Side-chain changes in a minibinder against the PH domain of Docking protein 2

The target is the PH domain of human Docking protein 2: GAVKQGFLYLQQQQTFGKKWRRFGASLYGGSDCALARLELQEGPEKPRRCEAARKVIRLSDCLRVAEAGGEASSPRDTSAFFLETKERLYLLAAPAAERGDWVQAICLLAF

The starting minibinder has 83 residues: QPPDERLFRSPKHRMLFALLARLAMWGMSQDEAERRVRRFAADLRVPVSPEDLRVVRRMYRRFRAAARGARSSRELFEAVVRQ

Here is the predicted structure of the unmutated complex.
Amino acid sequence: GAVKQGFLYLQQQQTFGKKWRRFGASLYGGSDCALARLELQEGPEKPRRCEAARKVIRLSDCLRVAEAGGEASSPRDTSAFFLETKERLYLLAAPAAERGDWVQAICLLAF
Amino acid sequence: QPPDERLFRSPKHRMLFALLARLAMWGMSQDEAERRVRRFAADLRVPVSPEDLRVVRRMYRRFRAAARGARSSRELFEAVVRQ
């Protein structure tokens, strides 16, 4: 089962700027059957794509997980952090009281 | 050279070497790998001594040499541990 669950926002590029989208987040440790990973699932408000709109970030691809500076314009009561992989830099935000726990949990499983 | 097996028992070194294996699979240069290790450690507030950097440089050469025979960073890490 998941080591940690909750909600994370992911910043996505739009035509006229950037938008934060909320995802259900599940963090898994590795097992014989599956690699350690962070899964992001869109909320139920997205018809048909909710079941298909799953993002999987393999922690073995992670190069850096770090708190973002105060210049990140994240949602109210959240704090941002980076998760960098070879293929993409993810800018995520967690509830402010939980960001440290998310960064630590991801780092411990990735490294 | 110091026995590499002892280095893999240190949680700090294991964490740094996990990063090195990924950078080696990507084919990053020695200088870029060192820059990324410094940034990585700084972000996590992990102290890195000059001796740690010498170890990182030496071990990166080993990871780069073994990367040809590995299909993933996990496989590469395990192969170097067994040396």

All structures and binding outcomes here are computed estimates that only experiments could confirm.

Q: Is F40S in the binder deleterious to binding of the target?

A: Yes, it is predicted to be severely deleterious. Phe40, on binder helix 3, rests against target Phe111, and with serine there the binder has no reliable placement. A small polar side chain probably cannot replace the ring's nonpolar surface. The starting design remains the running best.

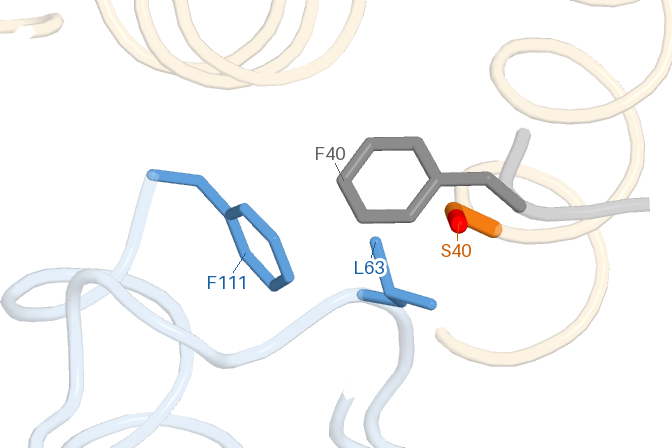
F40S beside target Leu63 and Phe111, with the old side chain in gray, the new one in orange and target residues in blue. Here and below, any dashes link polar atoms that lie close in one sampled model; the text goes by what most predictions agree on, which may be fewer bonds.

Q: Does the M25F variant still hold onto the target as well as before?

A: Yes, and it is predicted to hold on better. Neither side chain at this helix 2 position touches the target steadily. Elsewhere, binder Met15 gains contact with target Leu108 and binder Trp26 with target Asp61, while binder Arg22 leaves target Leu63 and binder Leu44 leaves target Cys107. The benefit may be indirect, but these exchanges do not clearly explain it. M25F is carried forward.

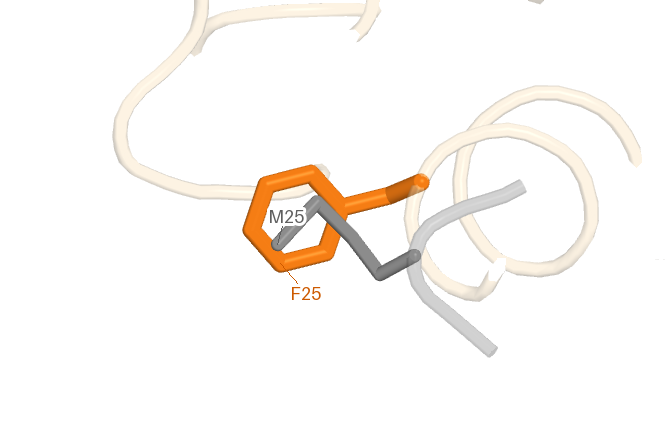
M25F, with no target residue near enough to draw.

Q: Does R22T render the binder less effective?

A: Yes, far less effective, by prediction. Arg22, on binder helix 2, hydrogen bonds to the backbone of target Leu59, Ser60, Cys62 and Ala110, and lies against Ser60 and Phe111. The variant has no dependable binding mode, probably because threonine is too short to reach those backbone groups and lacks the positive charge.

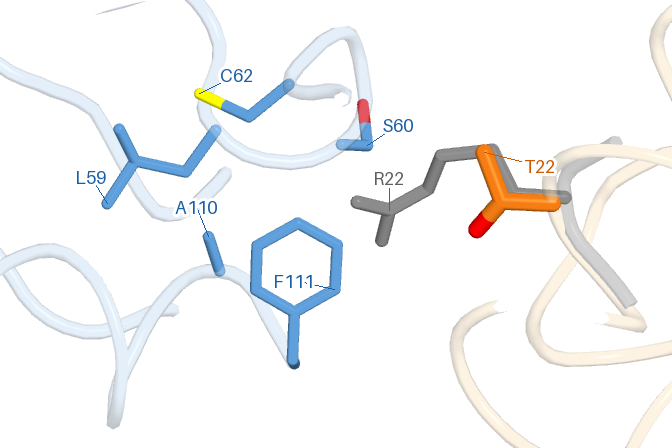
R22T laid onto the earlier pose, with target Leu59, Ser60, Cys62, Ala110 and Phe111.

Q: Before M15L goes on an order sheet, does it hurt binding?

A: Yes, predicted binding suffers greatly. Met15, on binder helix 2, touches target Leu108 and Phe111, whereas leucine keeps only Phe111. Both are nonpolar, so methionine's longer, flexible, unbranched chain may be what suits this site.

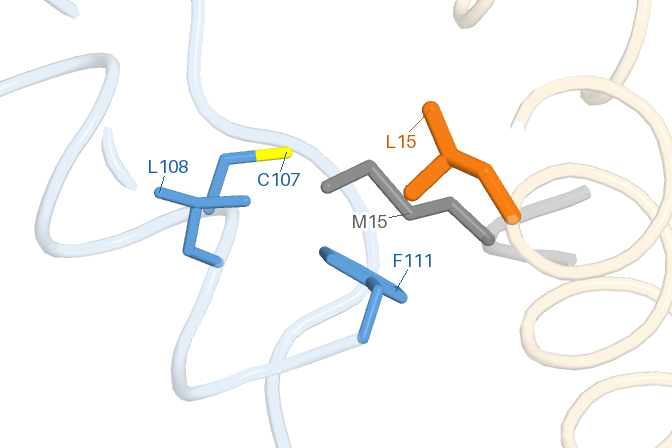
M15L with target Cys107, Leu108 and Phe111.

Q: Would W26R tighten or loosen the grip on the target?

A: It loosens the modelled grip sharply. Trp26, on binder helix 2, lies against target Asp61, Leu63 and Lys86, but arginine finds no lasting partner. The binder shifts, and its Met15, Leu19 and Arg22 lose their packing against target Phe111, Leu63 and Ser60, respectively. A new hydrogen bond between the backbones of binder Asp43 and target Glu67 does not compensate. The broad ring probably steadies the pose, and a positive charge may be unwelcome near target Lys86.

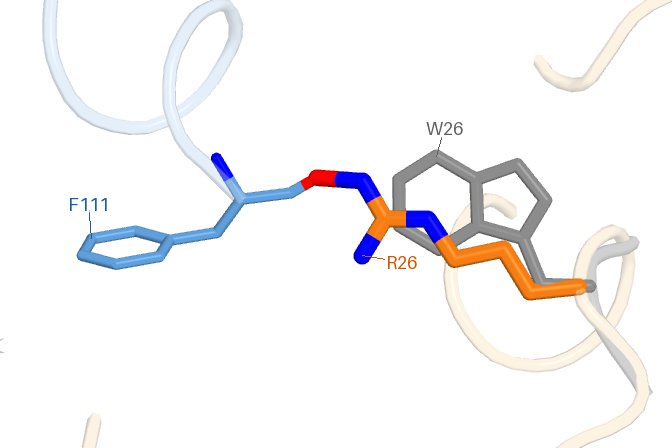
W26R, with the old binder laid onto the new pose and target Phe111 drawn.

Q: Is L19V deleterious to binding?

A: Yes, it is computed to be deleterious. Valine on binder helix 2 keeps leucine's partners, target Leu63 and Phe111. Around it, binder Leu23 gains contact with target Leu63, but binder Met15 loses target Leu108 and binder Phe40 loses target Phe111. The shorter side chain seems to disturb how its neighbours fit.

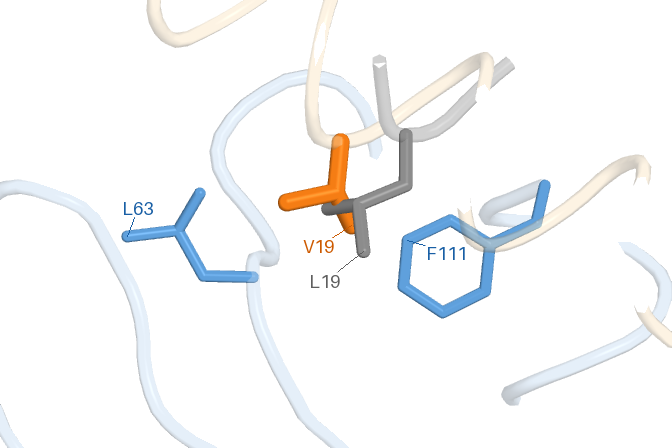
L19V with target Leu63 and Phe111.

Q: Does the A18S variant hold onto the target as well as the running best?

A: Yes, about as well, in the prediction. Either residue on binder helix 2 touches target Phe111, so a small hydroxyl group appears tolerable. Binder Leu44 regains target Cys107 while binder Met15 loses target Leu108. The change is not kept.

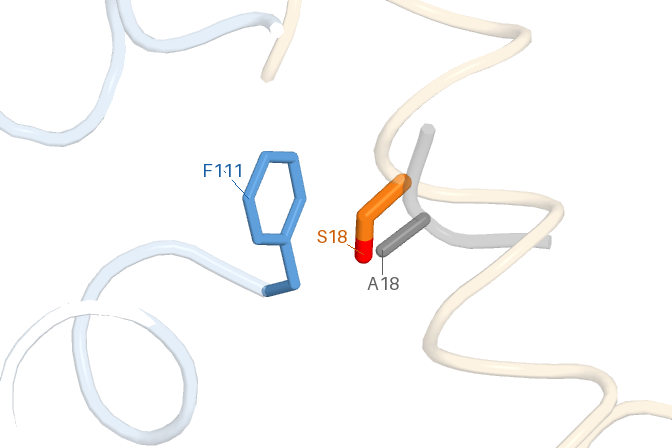
A18S with target Phe111.

Q: Does D43T make the binder less effective?

A: Yes, it is predicted to be much less effective. Asp43, on binder helix 3, forms a salt bridge with target Arg64. Uncharged threonine cannot do so, and the variant has no convincing docked arrangement, which suggests that the charge pair helps position the helix.

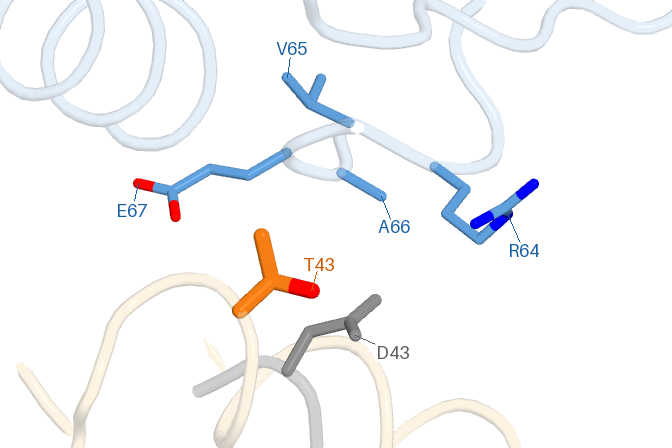
D43T with target Arg64, Val65, Ala66 and Glu67.

Q: If I order R22K, should I expect binding to suffer?

A: No, it is predicted to help. Binder Lys22 keeps arginine's hydrogen bonds to the backbone of target Leu59, Ser60, Cys62 and Ala110, still touches Phe111, and packs against Leu63 in place of Ser60. Backbone carbonyl oxygens attract a positive hydrogen bond donor, and lysine's compact tip may fit among them better than arginine's wide, flat one. R22K joins M25F in the running best.

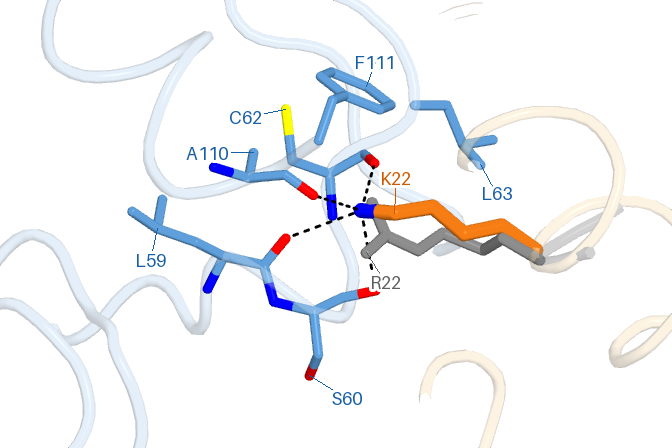
R22K with target Leu59, Ser60, Cys62, Leu63, Ala110 and Phe111.

Q: Would R36V tighten or loosen the grip?

A: It is expected to loosen it. Arg36, on binder helix 3, makes a salt bridge with target Glu84, whereas valine only grazes target Leu63. Binder Lys22 also loses its hydrogen bond to target Ser60 and its contact with Leu63. The cost probably reflects both the missing charge pair and the poorer seating of the lysine.

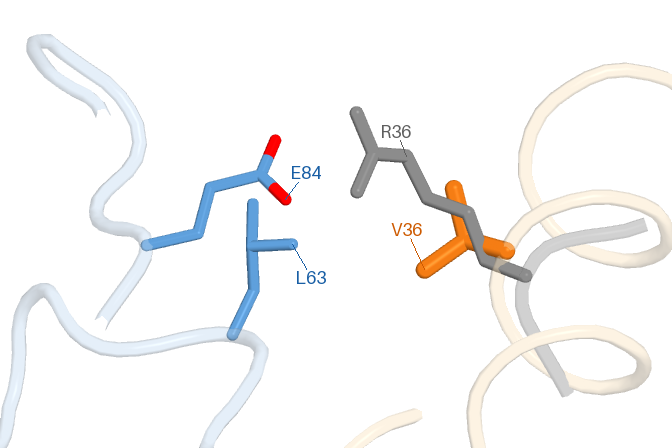
R36V with target Leu63 and Glu84.

Q: Is K22Y deleterious to binding?

A: Yes, strongly so in the prediction. The binder can no longer be placed with any certainty once Lys22 and its hydrogen bonds to the target backbone are gone. Bulky tyrosine fares as small threonine does, which suggests that this site needs a positive group on a long, flexible chain.

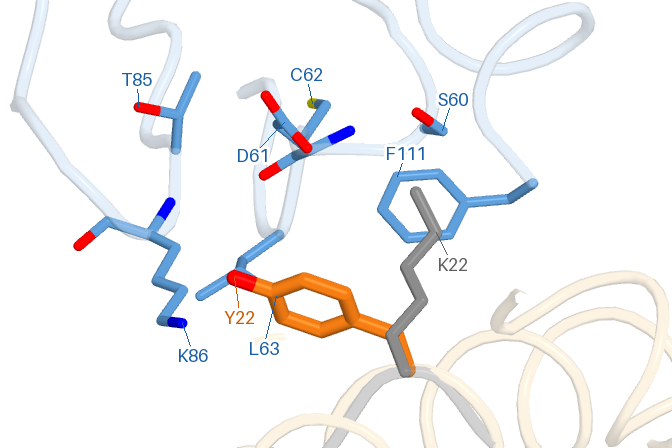
K22Y laid onto the earlier pose, with target residues including Ser60, Cys62, Leu63 and Phe111.

Q: Does the L7Y variant still hold on as well as before?

A: Yes, its modelled hold is about the same. Position 7, on binder helix 1, makes no persistent target contact as either leucine or tyrosine, which probably explains the indifference. The running best keeps Leu7.

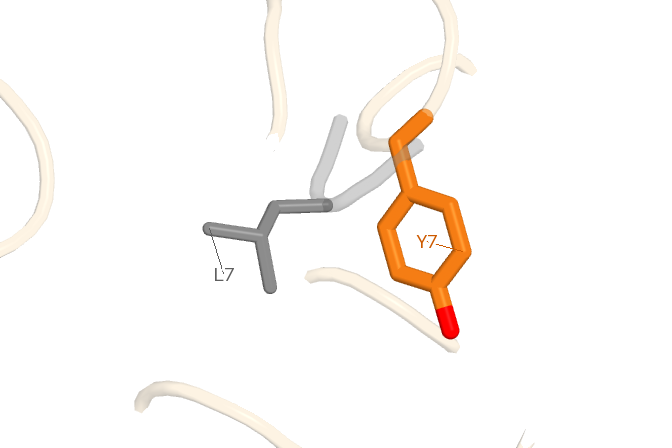
L7Y, with no target residue close enough to show.

Q: Does L23F render the binder less effective?

A: Yes, it is computed to be far less effective. Both side chains at this helix 2 position merely brush target Leu63. With phenylalanine, however, binder Lys22 loses contact with target Leu63, and binder Arg39 no longer lies against target Arg64. The larger ring may crowd its neighbours, though its own contacts do not explain so large a loss.

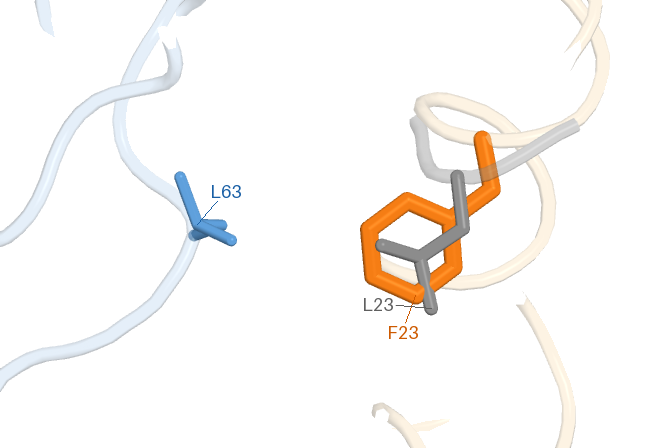
L23F with target Leu63.

Q: Before I order L19F, does it hurt binding?

A: Yes, predicted binding suffers badly. Binder Leu19 fits against target Leu63 and Phe111, and phenylalanine leaves no well-defined complex. Since the smaller valine also does worse, this position seems to select for leucine's size and shape as well as its nonpolar character.

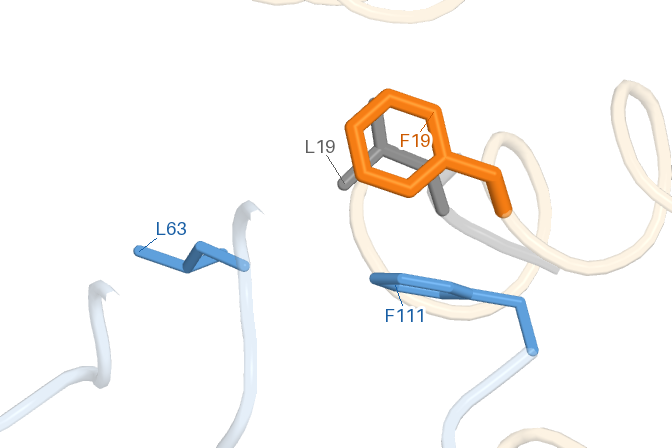
L19F with target Leu63 and Phe111.

Q: Would V55A tighten or loosen the grip?

A: Likely neither, according to the prediction. Position 55, on binder helix 4, has no steady partner on the target before or after the change, so trimming it appears to cost little. Val55 stays.

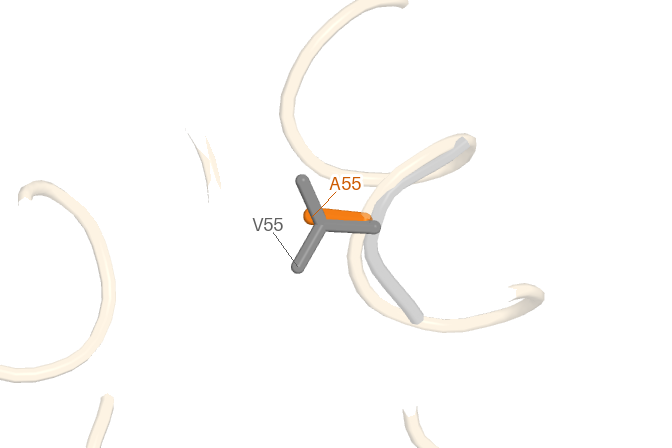
V55A, with no target residue within drawing range.

Q: Is D43Y deleterious to binding?

A: Yes, it is predicted to be highly deleterious. In the running best, binder Asp43 pairs with target Arg64 and touches Ala66. With tyrosine, no trustworthy pose emerges. Threonine and tyrosine differ greatly in size but both lack a negative charge, pointing to the lost salt bridge as the shared cause.

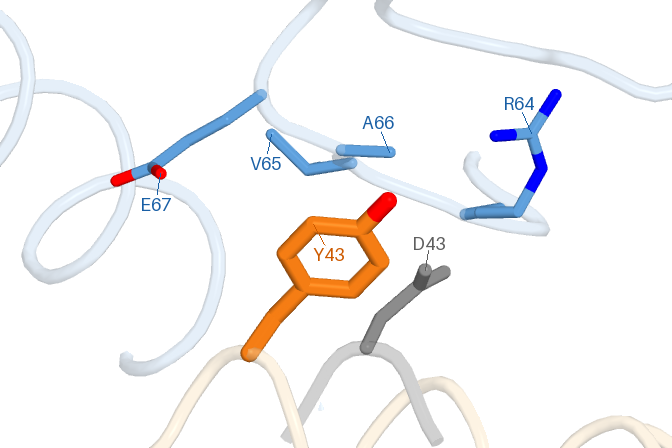
D43Y with target Arg64, Val65, Ala66 and Glu67.

Q: Does the A18V variant still hold onto the target as well as before?

A: Yes, and its predicted hold is better. Binder position 18 keeps the same partner, target Phe111. Valine's additional methyl groups probably cover more of that ring than alanine or serine can. A18V is carried forward with M25F and R22K.

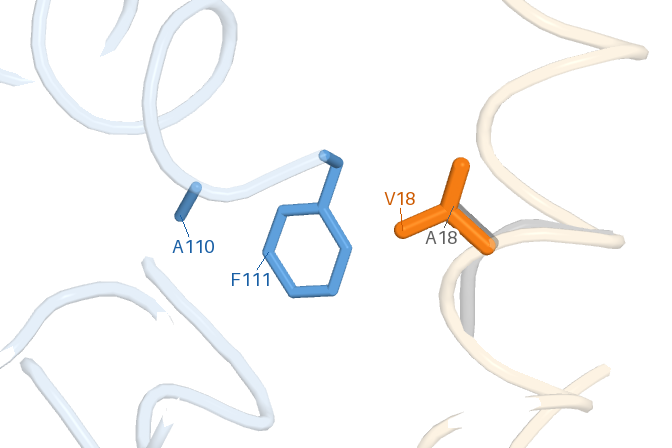
A18V with target Ala110 and Phe111.

Q: Does V18I make the binder less effective?

A: No, it is predicted to be about equally effective. Isoleucine sits against target Phe111 as valine does, and its extra carbon apparently adds little useful contact. The binder keeps Val18.

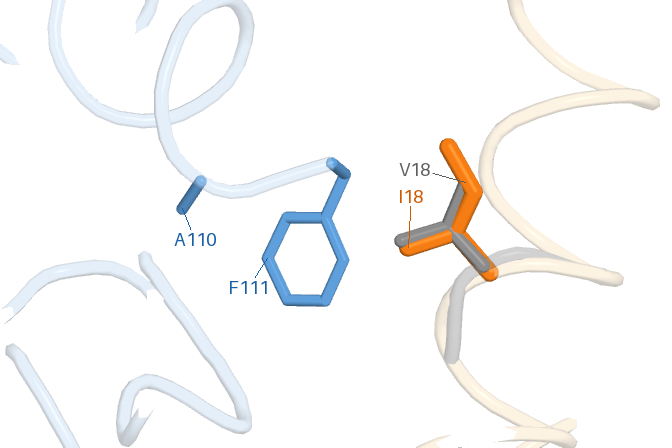
V18I with target Ala110 and Phe111.

The best design overall combines A18V, R22K and M25F, has a confidently modelled interface, and is predicted to bind far better than the start: QPPDERLFRSPKHRMLFVLLAKLAFWGMSQDEAERRVRRFAADLRVPVSPEDLRVVRRMYRRFRAAARGARSSRELFEAVVRQ

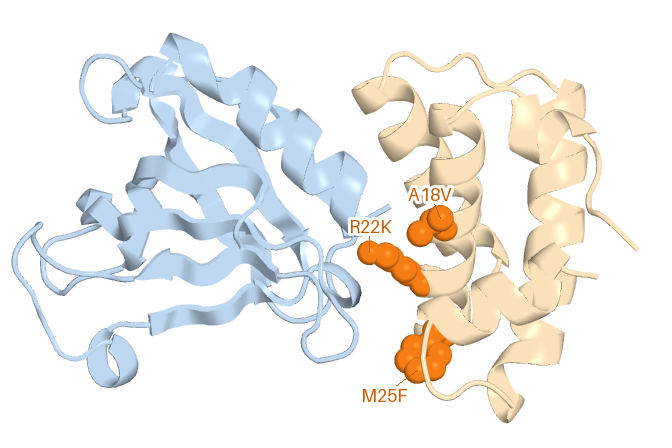
The whole final complex, with the target in pale blue, the binder in pale orange and the side chains that differ from the start as orange spheres.

The predictions favor a binder whose helices 2 and 3 surround target Phe111 with closely fitted nonpolar side chains. That means methionine at binder position 15, also reaching target Cys107 and Leu108; valine or isoleucine at 18; leucine at 19, also touching target Leu63; and phenylalanine at 40. Binder Trp26 is favored against target Lys86, and Phe25 helps without a steady contact of its own.

For polar contacts, the predictions favor a long, positive side chain at binder position 22, lysine over arginine, to hydrogen bond with the backbone of target Leu59, Ser60, Cys62 and Ala110. They also favor salt bridges from binder Asp43 to target Arg64 and from binder Arg36 to target Glu84. They argue against removing any of those binder charges, trading the rings at 26 and 40 for polar side chains, putting leucine at 15, shrinking or enlarging Leu19, or placing phenylalanine at 23.